The target is the bacterial cell envelope biogenesis protein LolA: MKHLYILLLSFSLSFASFDKIDSFDASFTQSVTDDKGKTLTYKGHISASKPQNALWSYKEPIQKDVFINSHQVIIVEPEIEQVIIRSIGSSLDFFNMIKNAKEIKKGTYEANFENKIFTITTSEEIIESISYIDEFENRVKIVFESQVQNKDINQEIFIPKYPLDFDIIRD

The starting nanobody: QVQLQESGGGLVQAGGSLRLSCAASGSIYFIYAMTWYRQAPGKQREWVATMKYNGKPKYASSVEGRFTLSRDNAKNTVYLQMNSLKPEDTAVYYCNLRMNFFLYWGQGTQVTVSS

This is the structural model for those sequences.
Amino acid sequence: MKHLYILLLSFSLSFASFDKIDSFDASFTQSVTDDKGKTLTYKGHISASKPQNALWSYKEPIQKDVFINSHQVIIVEPEIEQVIIRSIGSSLDFFNMIKNAKEIKKGTYEANFENKIFTITTSEEIIESISYIDEFENRVKIVFESQVQNKDINQEIFIPKYPLDFDIIRD
Amino acid sequence: QVQLQESGGGLVQAGGSLRLSCAASGSIYFIYAMTWYRQAPGKQREWVATMKYNGKPKYASSVEGRFTLSRDNAKNTVYLQMNSLKPEDTAVYYCNLRMNFFLYWGQGTQVTVSS
């Protein structure tokens, strides 16, 4: 009886990190640094909603919208009137970057997805940053600001909308 | 890695012509677009022209009819022929390459149009 209560209490402390986040809305700054130390910085806004919907809306240096769902990544570039459609899974899926994350030290977590290691930093349950190494050996760091978790998100924002005369590239 | 080399900038009188080139080298495989931007002192960067994946050029309204973009796929190079140049075309011209998910930028070439 007493050993069973102790085990139940220990079991209640073992849950997946970030599992309570069903939606995520934030401004971001993304830094991409190559092997020579040159850094490109992007700024924008993310909206993400489970199970696997994300919109990364880049504002700087070039405006583009990156739509991610379970089937594809769609990149809309209004300035040049071009759309890129990729059917391969995406490392830009926000929930895959934090899935099964485990704390390795206070405020620092590691997650593993498709042989990539994501390092997540937090401050008081707020996701501060996500960093990883991409397929091209670039160091990627995404810093979030003005974050809101679990707000209602209009799911229509995840449907790409663009004029029919845009050129479509299927990559 | 990828390098962009711009050339062809210089000093020219109004009404004159220049031809810019941008050559991409290194690990090149799927180019989504090659674009020219320009930035005058104290102004924001301005889109000038894009060679789209399908070979169709697109121009900003301020340069259409005066500037012509062409591409040499064998050399991964785009050329910007700039005719009927005006003093307001004075800027640093930057080449931009859209490949995979990344943007690559050249260091720029100065174009100066004297009145």
């Amino acid at each position: 009886m007493k050993h069973l209560y102790i085990l139940l209490l220990s079991f209640s402390l073992s849950f997946a990190s970030f599992d309570k986040i069903d939606s995520f809305d934030a401004s971001f700054t993304q830094s991409v640094t190559d092997d020579k130390g040159k850094t490109l910085t992007y700024k924008g806004h993310i909206s993400a909603s489970k199970p696997q919907n994300a919109l990364w809306s880049y504002k700087e240096p070039i405006q583009k919208d990156v739509f991610i769902n379970s089937h594809q990544v769609i990149i809309v570039e209004p300035e040049i009137e071009q759309v890129i459609i990729r059917s391969i899974g995406s490392s830009l899926d926000f929930f895959n970057m934090i899935k099964n994350a485990k704390e390795i030290k206070k405020g620092t977590y590691e997650a593993n997805f498709e042989n990539k290691i994501f390092t997540i930093t937090t401050s008081e349950e707020i996701i501060e940053s996500i960093s990883y190494i991409d397929e091209f050996e670039n160091r990627v760091k995404i810093v979030f600001e003005s974050q809101v978790q679990n707000k209602d998100i209009n799911q229509e924002i995840f449907i790409p909308k663009y004029p029919l005369d845009f050129d479509i590239i299927r990559d | 890695q990828v390098q962009l080399q711009e050339s062809g900038g210089g000093l020219v009188q109004a009404g004159g012509s220049l031809r810019l080139s941008c050559a991409a080298s290194g690990s090149i495989y799927f180019i989504y677009a090659m674009t020219w931007y320009r930035q005058a002192p104290g102004k924001q960067r301005e889109w000038v022209a894009t060679m789209k994946y399908n070979g169709k050029p697109k121009y900003a309204s301020s340069v259409e009819g005066r500037f012509t973009l062409s591409r040499d796929n064998a050399k991964n190079t785009v050329y910007l022929q700039m005719n009927s140049l005006k003093p307001e075309d004075t800027a640093v011209y930057y080449c931009n390459l859209r490949m995979n998910f990344f943007l690559y930028w050249g260091q720029g070439t100065q174009v100066t149009v004297s009145s």

All structures and binding effects here are computed predictions, not laboratory measurements.

## Candidate 1

The replacements, numbered sequentially along the nanobody, are K58R, N100G, F101Y and L103A. Originally, Lys58 touches LolA's Ile80 and Glu81, Asn100 its Phe136, Phe101 its Ile75 and Leu92, and Leu103 its Tyr42 and Ile62.

Our model suggests that this set hardly affects recognition, so the starting design remains the incumbent, the best so far. Arg58 forms a salt bridge with LolA's Glu81, and Tyr101 and Ala103 add backbone hydrogen bonds. Lost packing at binder positions 100 and 103 may offset these gains.

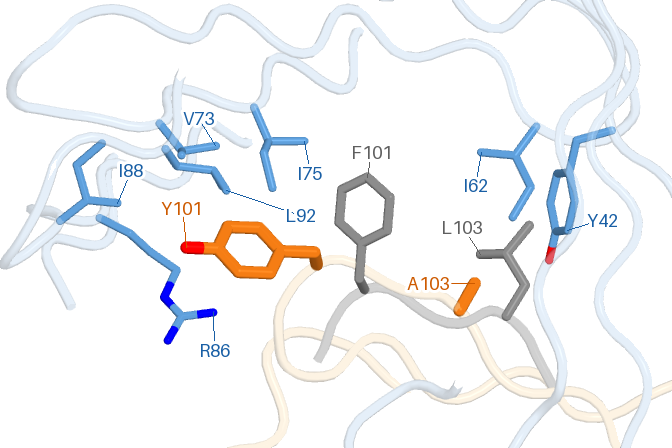
F101Y and L103A near LolA's Tyr42, Ile62 and Ile75, with old side chains gray, new ones orange and target residues blue. In every panel, a dashed line is a polar contact in that particular model; the text counts only contacts that most of the models share.

## Candidate 2

Next come Y32H, T50I, Y53W and F101T. Tyr32 contacts LolA's Gln82, Ile84 and Asp171, Thr50 its Ile80, Tyr53 its Gln82 and Ile169, and Phe101 its Ile75 and Leu92.

If these are introduced, the predicted verdict is impairment, and the incumbent stays. Trp53 loses the backbone hydrogen bond to LolA's Gln82, and the smaller Thr101 no longer reaches its Leu92. Either loss could contribute.

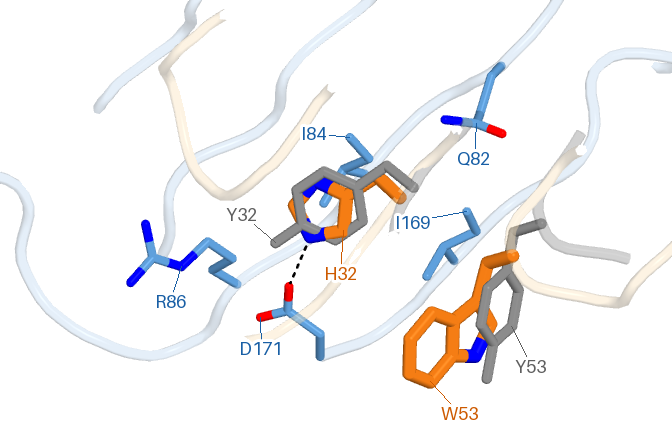
Y32H and Y53W beside LolA's Gln82, Ile169 and Asp171.

## Candidate 3

Y32D, F101L and L103I alter residues that rest against LolA's Asp171, Ile75 and Ile62, respectively.

Looking at this trio, the computed verdict is strongly unfavorable, and it is dropped. No reliable binding arrangement emerges, leaving no contacts to interpret, though Asp32 might repel the target's Asp171.

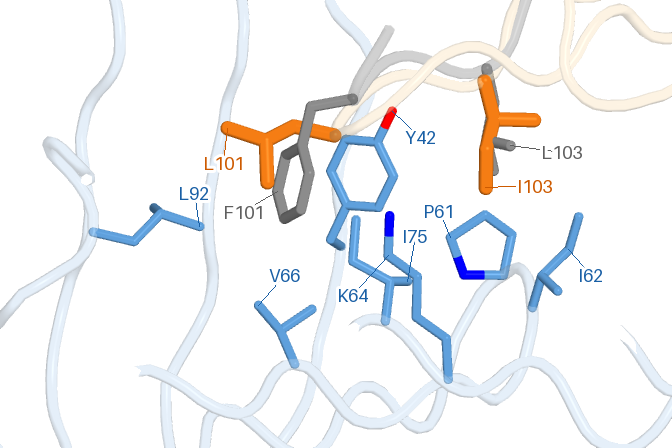
F101L and L103I, laid onto the earlier design's pose, near LolA's Tyr42, Ile62 and Ile75.

## Candidate 4

T50M and L103F enlarge two side chains. Thr50 touches LolA's Ile80, and Leu103 its Tyr42 and Ile62.

When modeled, the pair appears to impair binding and is not kept. Both new residues retain those partners, but Tyr53 loses its hydrogen bond to LolA's Gln82, and Gln1 its bond to the target's Asp35. Extra bulk may disturb the fit elsewhere.

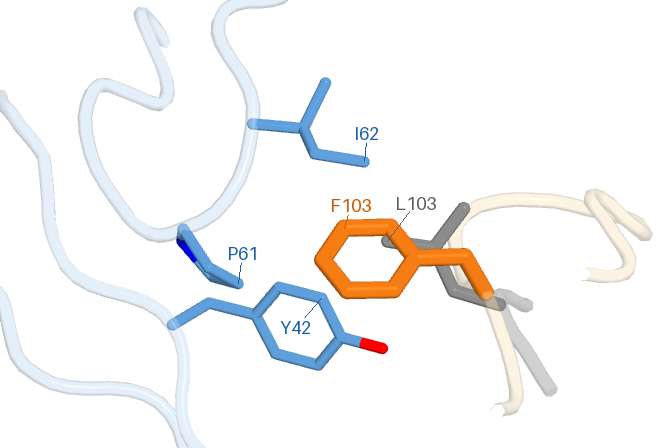
L103F beside LolA's Tyr42, Pro61 and Ile62.

## Candidate 5

This candidate combines A33I, Y53W, N54K and F101L. Ala33 grazes LolA's Ile80 and Gln82, Tyr53 lies against its Ile169, Asn54 hydrogen-bonds to its Asp167, and Phe101 meets its Ile75.

Our model suggests that the combination greatly hinders recognition, so the incumbent stands. The binder cannot be placed with confidence, and the cause remains unclear.

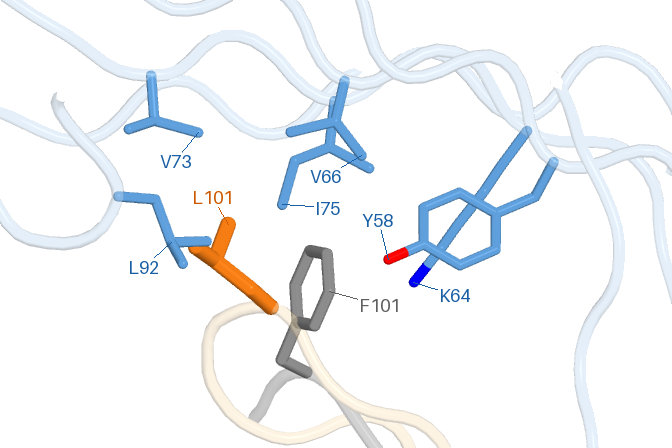
F101L near LolA's Val73, Ile75 and Leu92.

## Candidate 6

The replacements are T50S, Y53R and F102Y. In CDR2, Thr50 touches LolA's Ile80 and Tyr53 its Gln82 and Ile169. In CDR3, Phe102 meets the target's Val32 and Phe136.

If these are introduced, the predicted verdict is improvement, giving a new incumbent. Tyr102 hydrogen-bonds to LolA's Asp134, while Ser50 and Arg53 keep the packing on its Ile80 and Ile169. The new bond may help, as may a positive charge near an acidic surface.

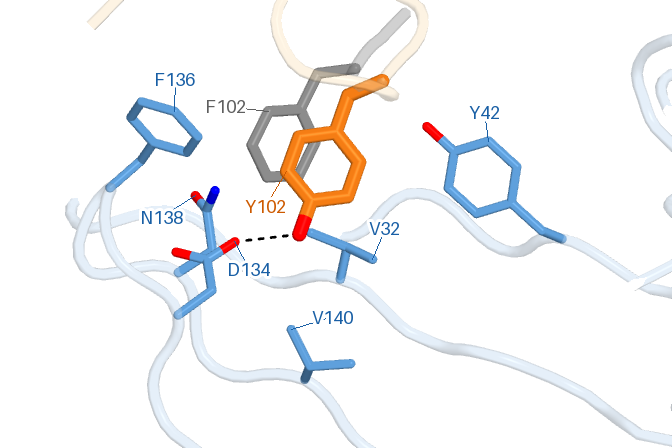
F102Y near LolA's Val32, Asp134 and Phe136.

## Candidate 7

A33P and N100G change Ala33, which only brushes LolA's Ile80 and Gln82, and Asn100, which rests on its Phe136.

Looking at this pair, the computed verdict is favorable, and both carry forward. The binder shifts: Pro33 settles against LolA's Ile80 and Ser50 bonds to the backbone of its Glu79, while Phe30 loses contact. A stiffer CDR1 and a more flexible CDR3 may together allow this seating.

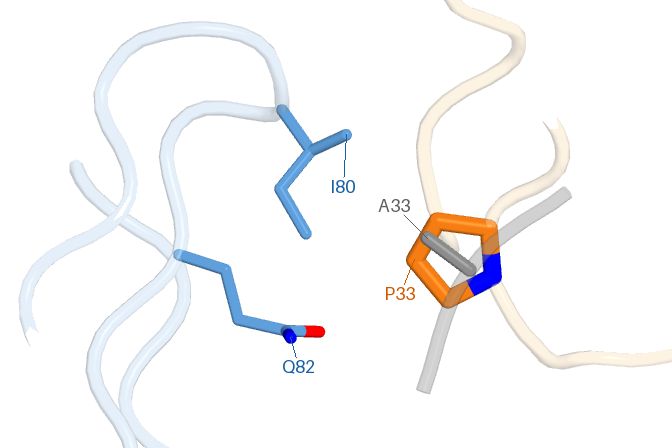
A33P beside LolA's Ile80 and Gln82.

## Candidate 8

Here F30S, I31V and T35L accompany the reversion Y102F. Phe30 and Ile31 have no lasting target contact, Thr35 grazes LolA's Ile80, and Tyr102 now meets its Glu135 and Phe136.

As modeled, this set appears to enhance binding and becomes the incumbent. Leu35 presses against LolA's Ile80, Phe102 keeps its partners without the hydrogen bond, and Ser30 and Val31 stay unengaged. Better hydrophobic cover of the target's Ile80 is a plausible reason, although no replacement is tested alone.

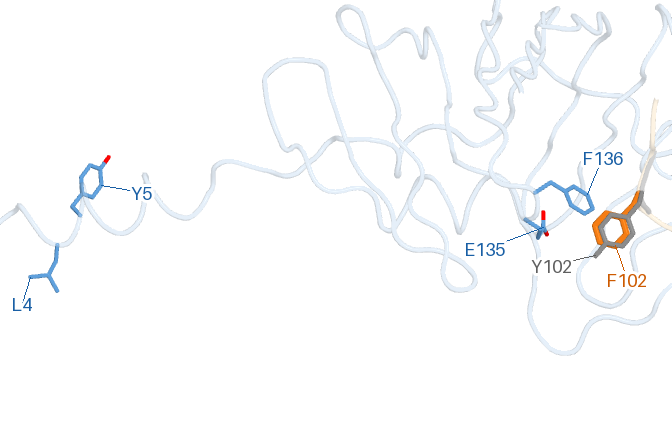
Y102F beside LolA's Glu135 and Phe136.

## Candidate 9

S50D, N96P, F101P and L103D come together. Ser50 bonds to the backbone of LolA's Glu79, and Asn96 has no steady partner. Phe101 now covers the target's Val73, Ile75, Ile84 and Arg86, and Leu103 its Ile62.

If these are introduced, severe impairment is predicted, and the incumbent stays. The binder moves, and Asp103 pairs with LolA's Lys64 but sits close to its Glu77, while Asp50 loses the hydrogen bond. Charge repulsion and two prolines constraining CDR3 could both be costly.

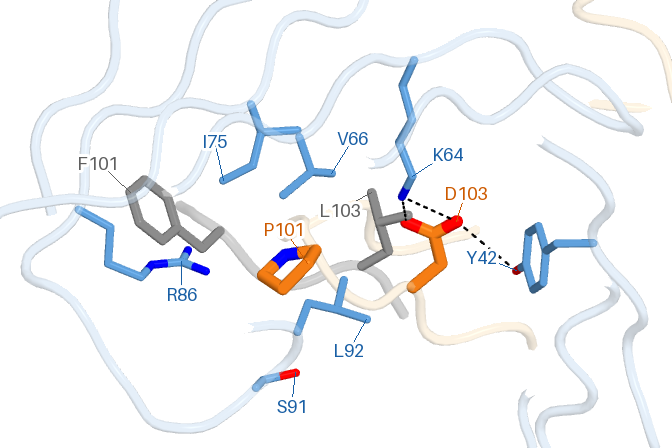
F101P and L103D near LolA's Lys64, Val66 and Ile75, with the old binder laid onto the new pose.

## Candidate 10

R53Y and R98Q exchange two arginines. Arg53 forms a salt bridge with LolA's Asp167, while Arg98 bridges to its Glu77 and Glu79 and touches its Ile62 and Ile80.

Looking at this pair, the predicted verdict is strongly unfavorable, and neither is kept. No dependable complex is obtained. Removing the partners of these acidic residues is a likely cause, though the two effects cannot be separated.

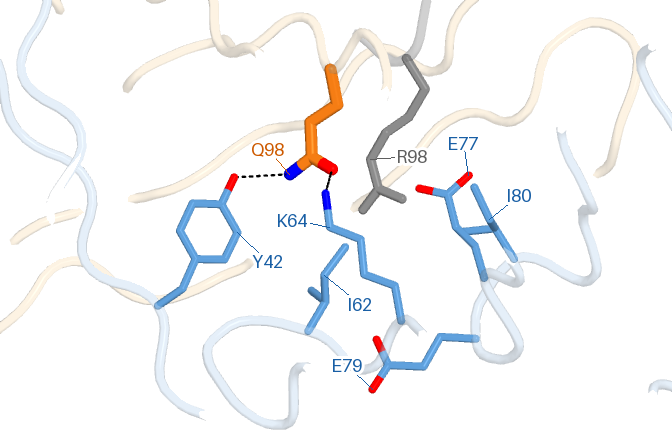
R98Q near LolA's Glu77, Glu79 and Ile80.

## Candidate 11

K58R and F101Y return on the current incumbent. Lys58 pairs with LolA's Glu81 and bonds to the backbone of its Pro78, while Phe101 covers the patch around its Ile75.

Our model suggests that recognition is about the same, so the incumbent remains. Arg58 keeps the salt bridge, and Tyr101 keeps most of the packing while bonding to LolA's Asp171. Preserving the charge and the ring seems sufficient.

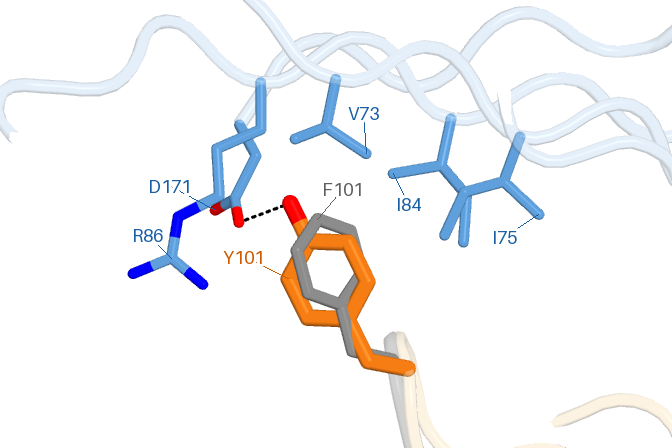
F101Y near LolA's Ile75, Ile84 and Asp171.

## Candidate 12

K58D and F101L alter the same residues, the partners of LolA's Glu81 and its Ile75 patch.

In this case the modeled pair appears to impair binding and is discarded. Asp58 puts a negative charge beside LolA's Glu81, and Leu101 misses its Val73 and Ile84. Repulsion, reduced packing or both may be responsible.

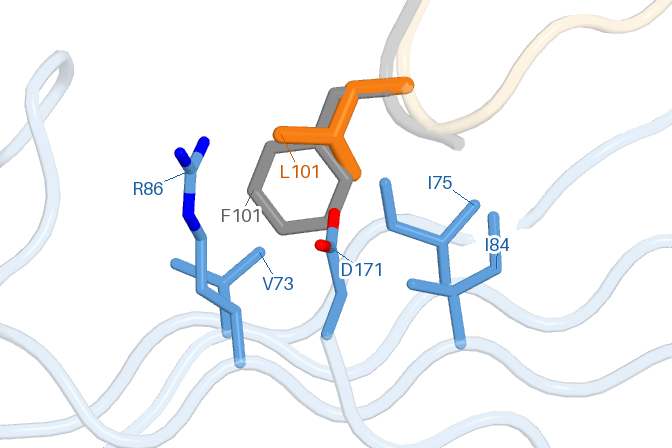
F101L near LolA's Val73, Ile75 and Ile84.

## Candidate 13

P33A and L103F change Pro33, which rests on LolA's Ile80, and Leu103, which rests on its Ile62.

Our model suggests that they greatly hinder recognition, and the incumbent holds. Both contacts survive, but Lys52 switches its salt bridge from LolA's Glu81 to its Asp167, which Arg53 no longer pairs with. The contacts do not readily explain so large a drop.

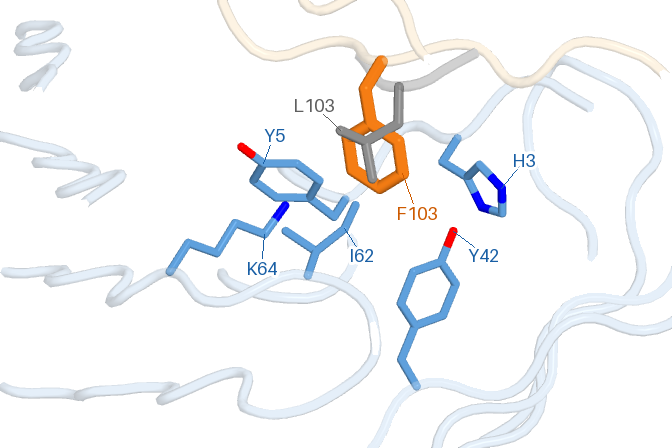
L103F near LolA's Tyr42, Ile62 and Lys64.

## Candidate 14

The replacements are K52I and Y104F. Lys52 touches LolA's Ile80 and forms a salt bridge with its Glu81, while Tyr104 leans on its Phe136.

If these are introduced, the expected verdict is severe impairment, so neither carries forward. Ile52 retains only the contact with LolA's Ile80, and Phe104 has no persistent partner. The lost charge pair and aromatic contact could each matter.

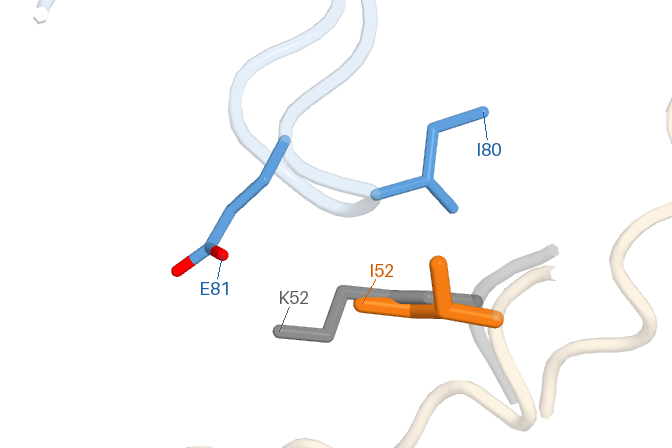
K52I beside LolA's Ile80 and Glu81.

## Candidate 15

Y32N joins F101Y. Tyr32 no longer has a steady target contact, while Phe101 covers LolA's Ile75 patch.

Looking at this pair, the computed verdict is roughly neutral, and the incumbent stays. Asn32 remains unengaged, and Tyr101 hydrogen-bonds to LolA's Arg86 and Asp171 but leaves its Val73. The added bonds may only repay the cost of taking a hydroxyl out of water.

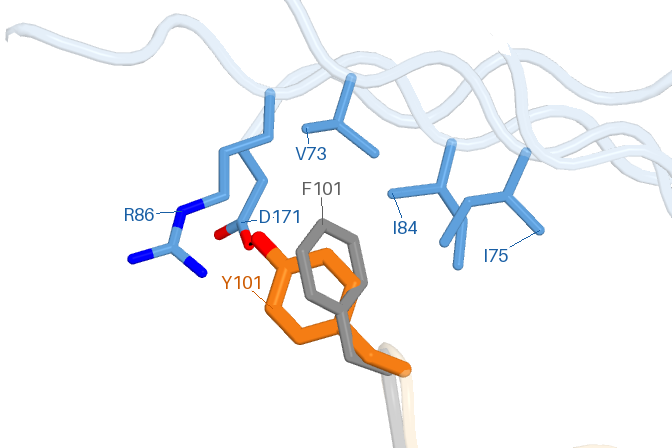
F101Y near LolA's Val73, Arg86 and Asp171.

## What LolA wants from a binder

The overall best is candidate 8, which carries F30S, I31V, A33P, T35L, T50S, Y53R and N100G. Its interface is modeled with confidence, and it is predicted to bind far better than the start: QVQLQESGGGLVQAGGSLRLSCAASGSIYSVYPMLWYRQAPGKQREWVASMKRNGKPKYASSVEGRFTLSRDNAKNTVYLQMNSLKPEDTAVYYCNLRMGFFLYWGQGTQVTVSS

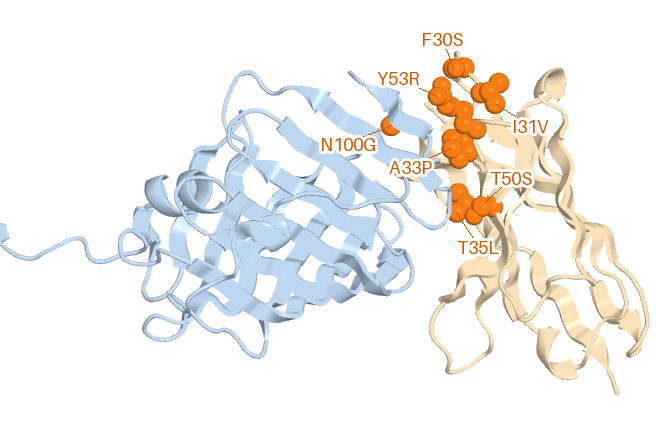
The final complex, with LolA pale blue, the binder pale orange and side chains that differ from the start as orange spheres.

The predictions favor positive side chains facing LolA's acidic residues: Arg98 for its Glu77 and Glu79, Lys52 and either Lys58 or Arg58 for its Glu81, and Arg53 for its Asp167.

They also favor close hydrophobic packing. The binder's Pro33 and Leu35 cover LolA's Ile80, with a small serine nearby at binder position 50, while Leu103 and the framework's Tyr37 and Trp105 meet the target's Ile62. Binder position 101 suits an aromatic ring, either Phe or Tyr, and Phe102 and Tyr104 engage LolA's Phe136.

The predictions argue against removing the positive charges, placing aspartate at binder positions 50, 58 or 103, enlarging residues 50 or 103, and giving up the ring at 101. Each of these changes comes with other replacements, so its individual cost remains an inference.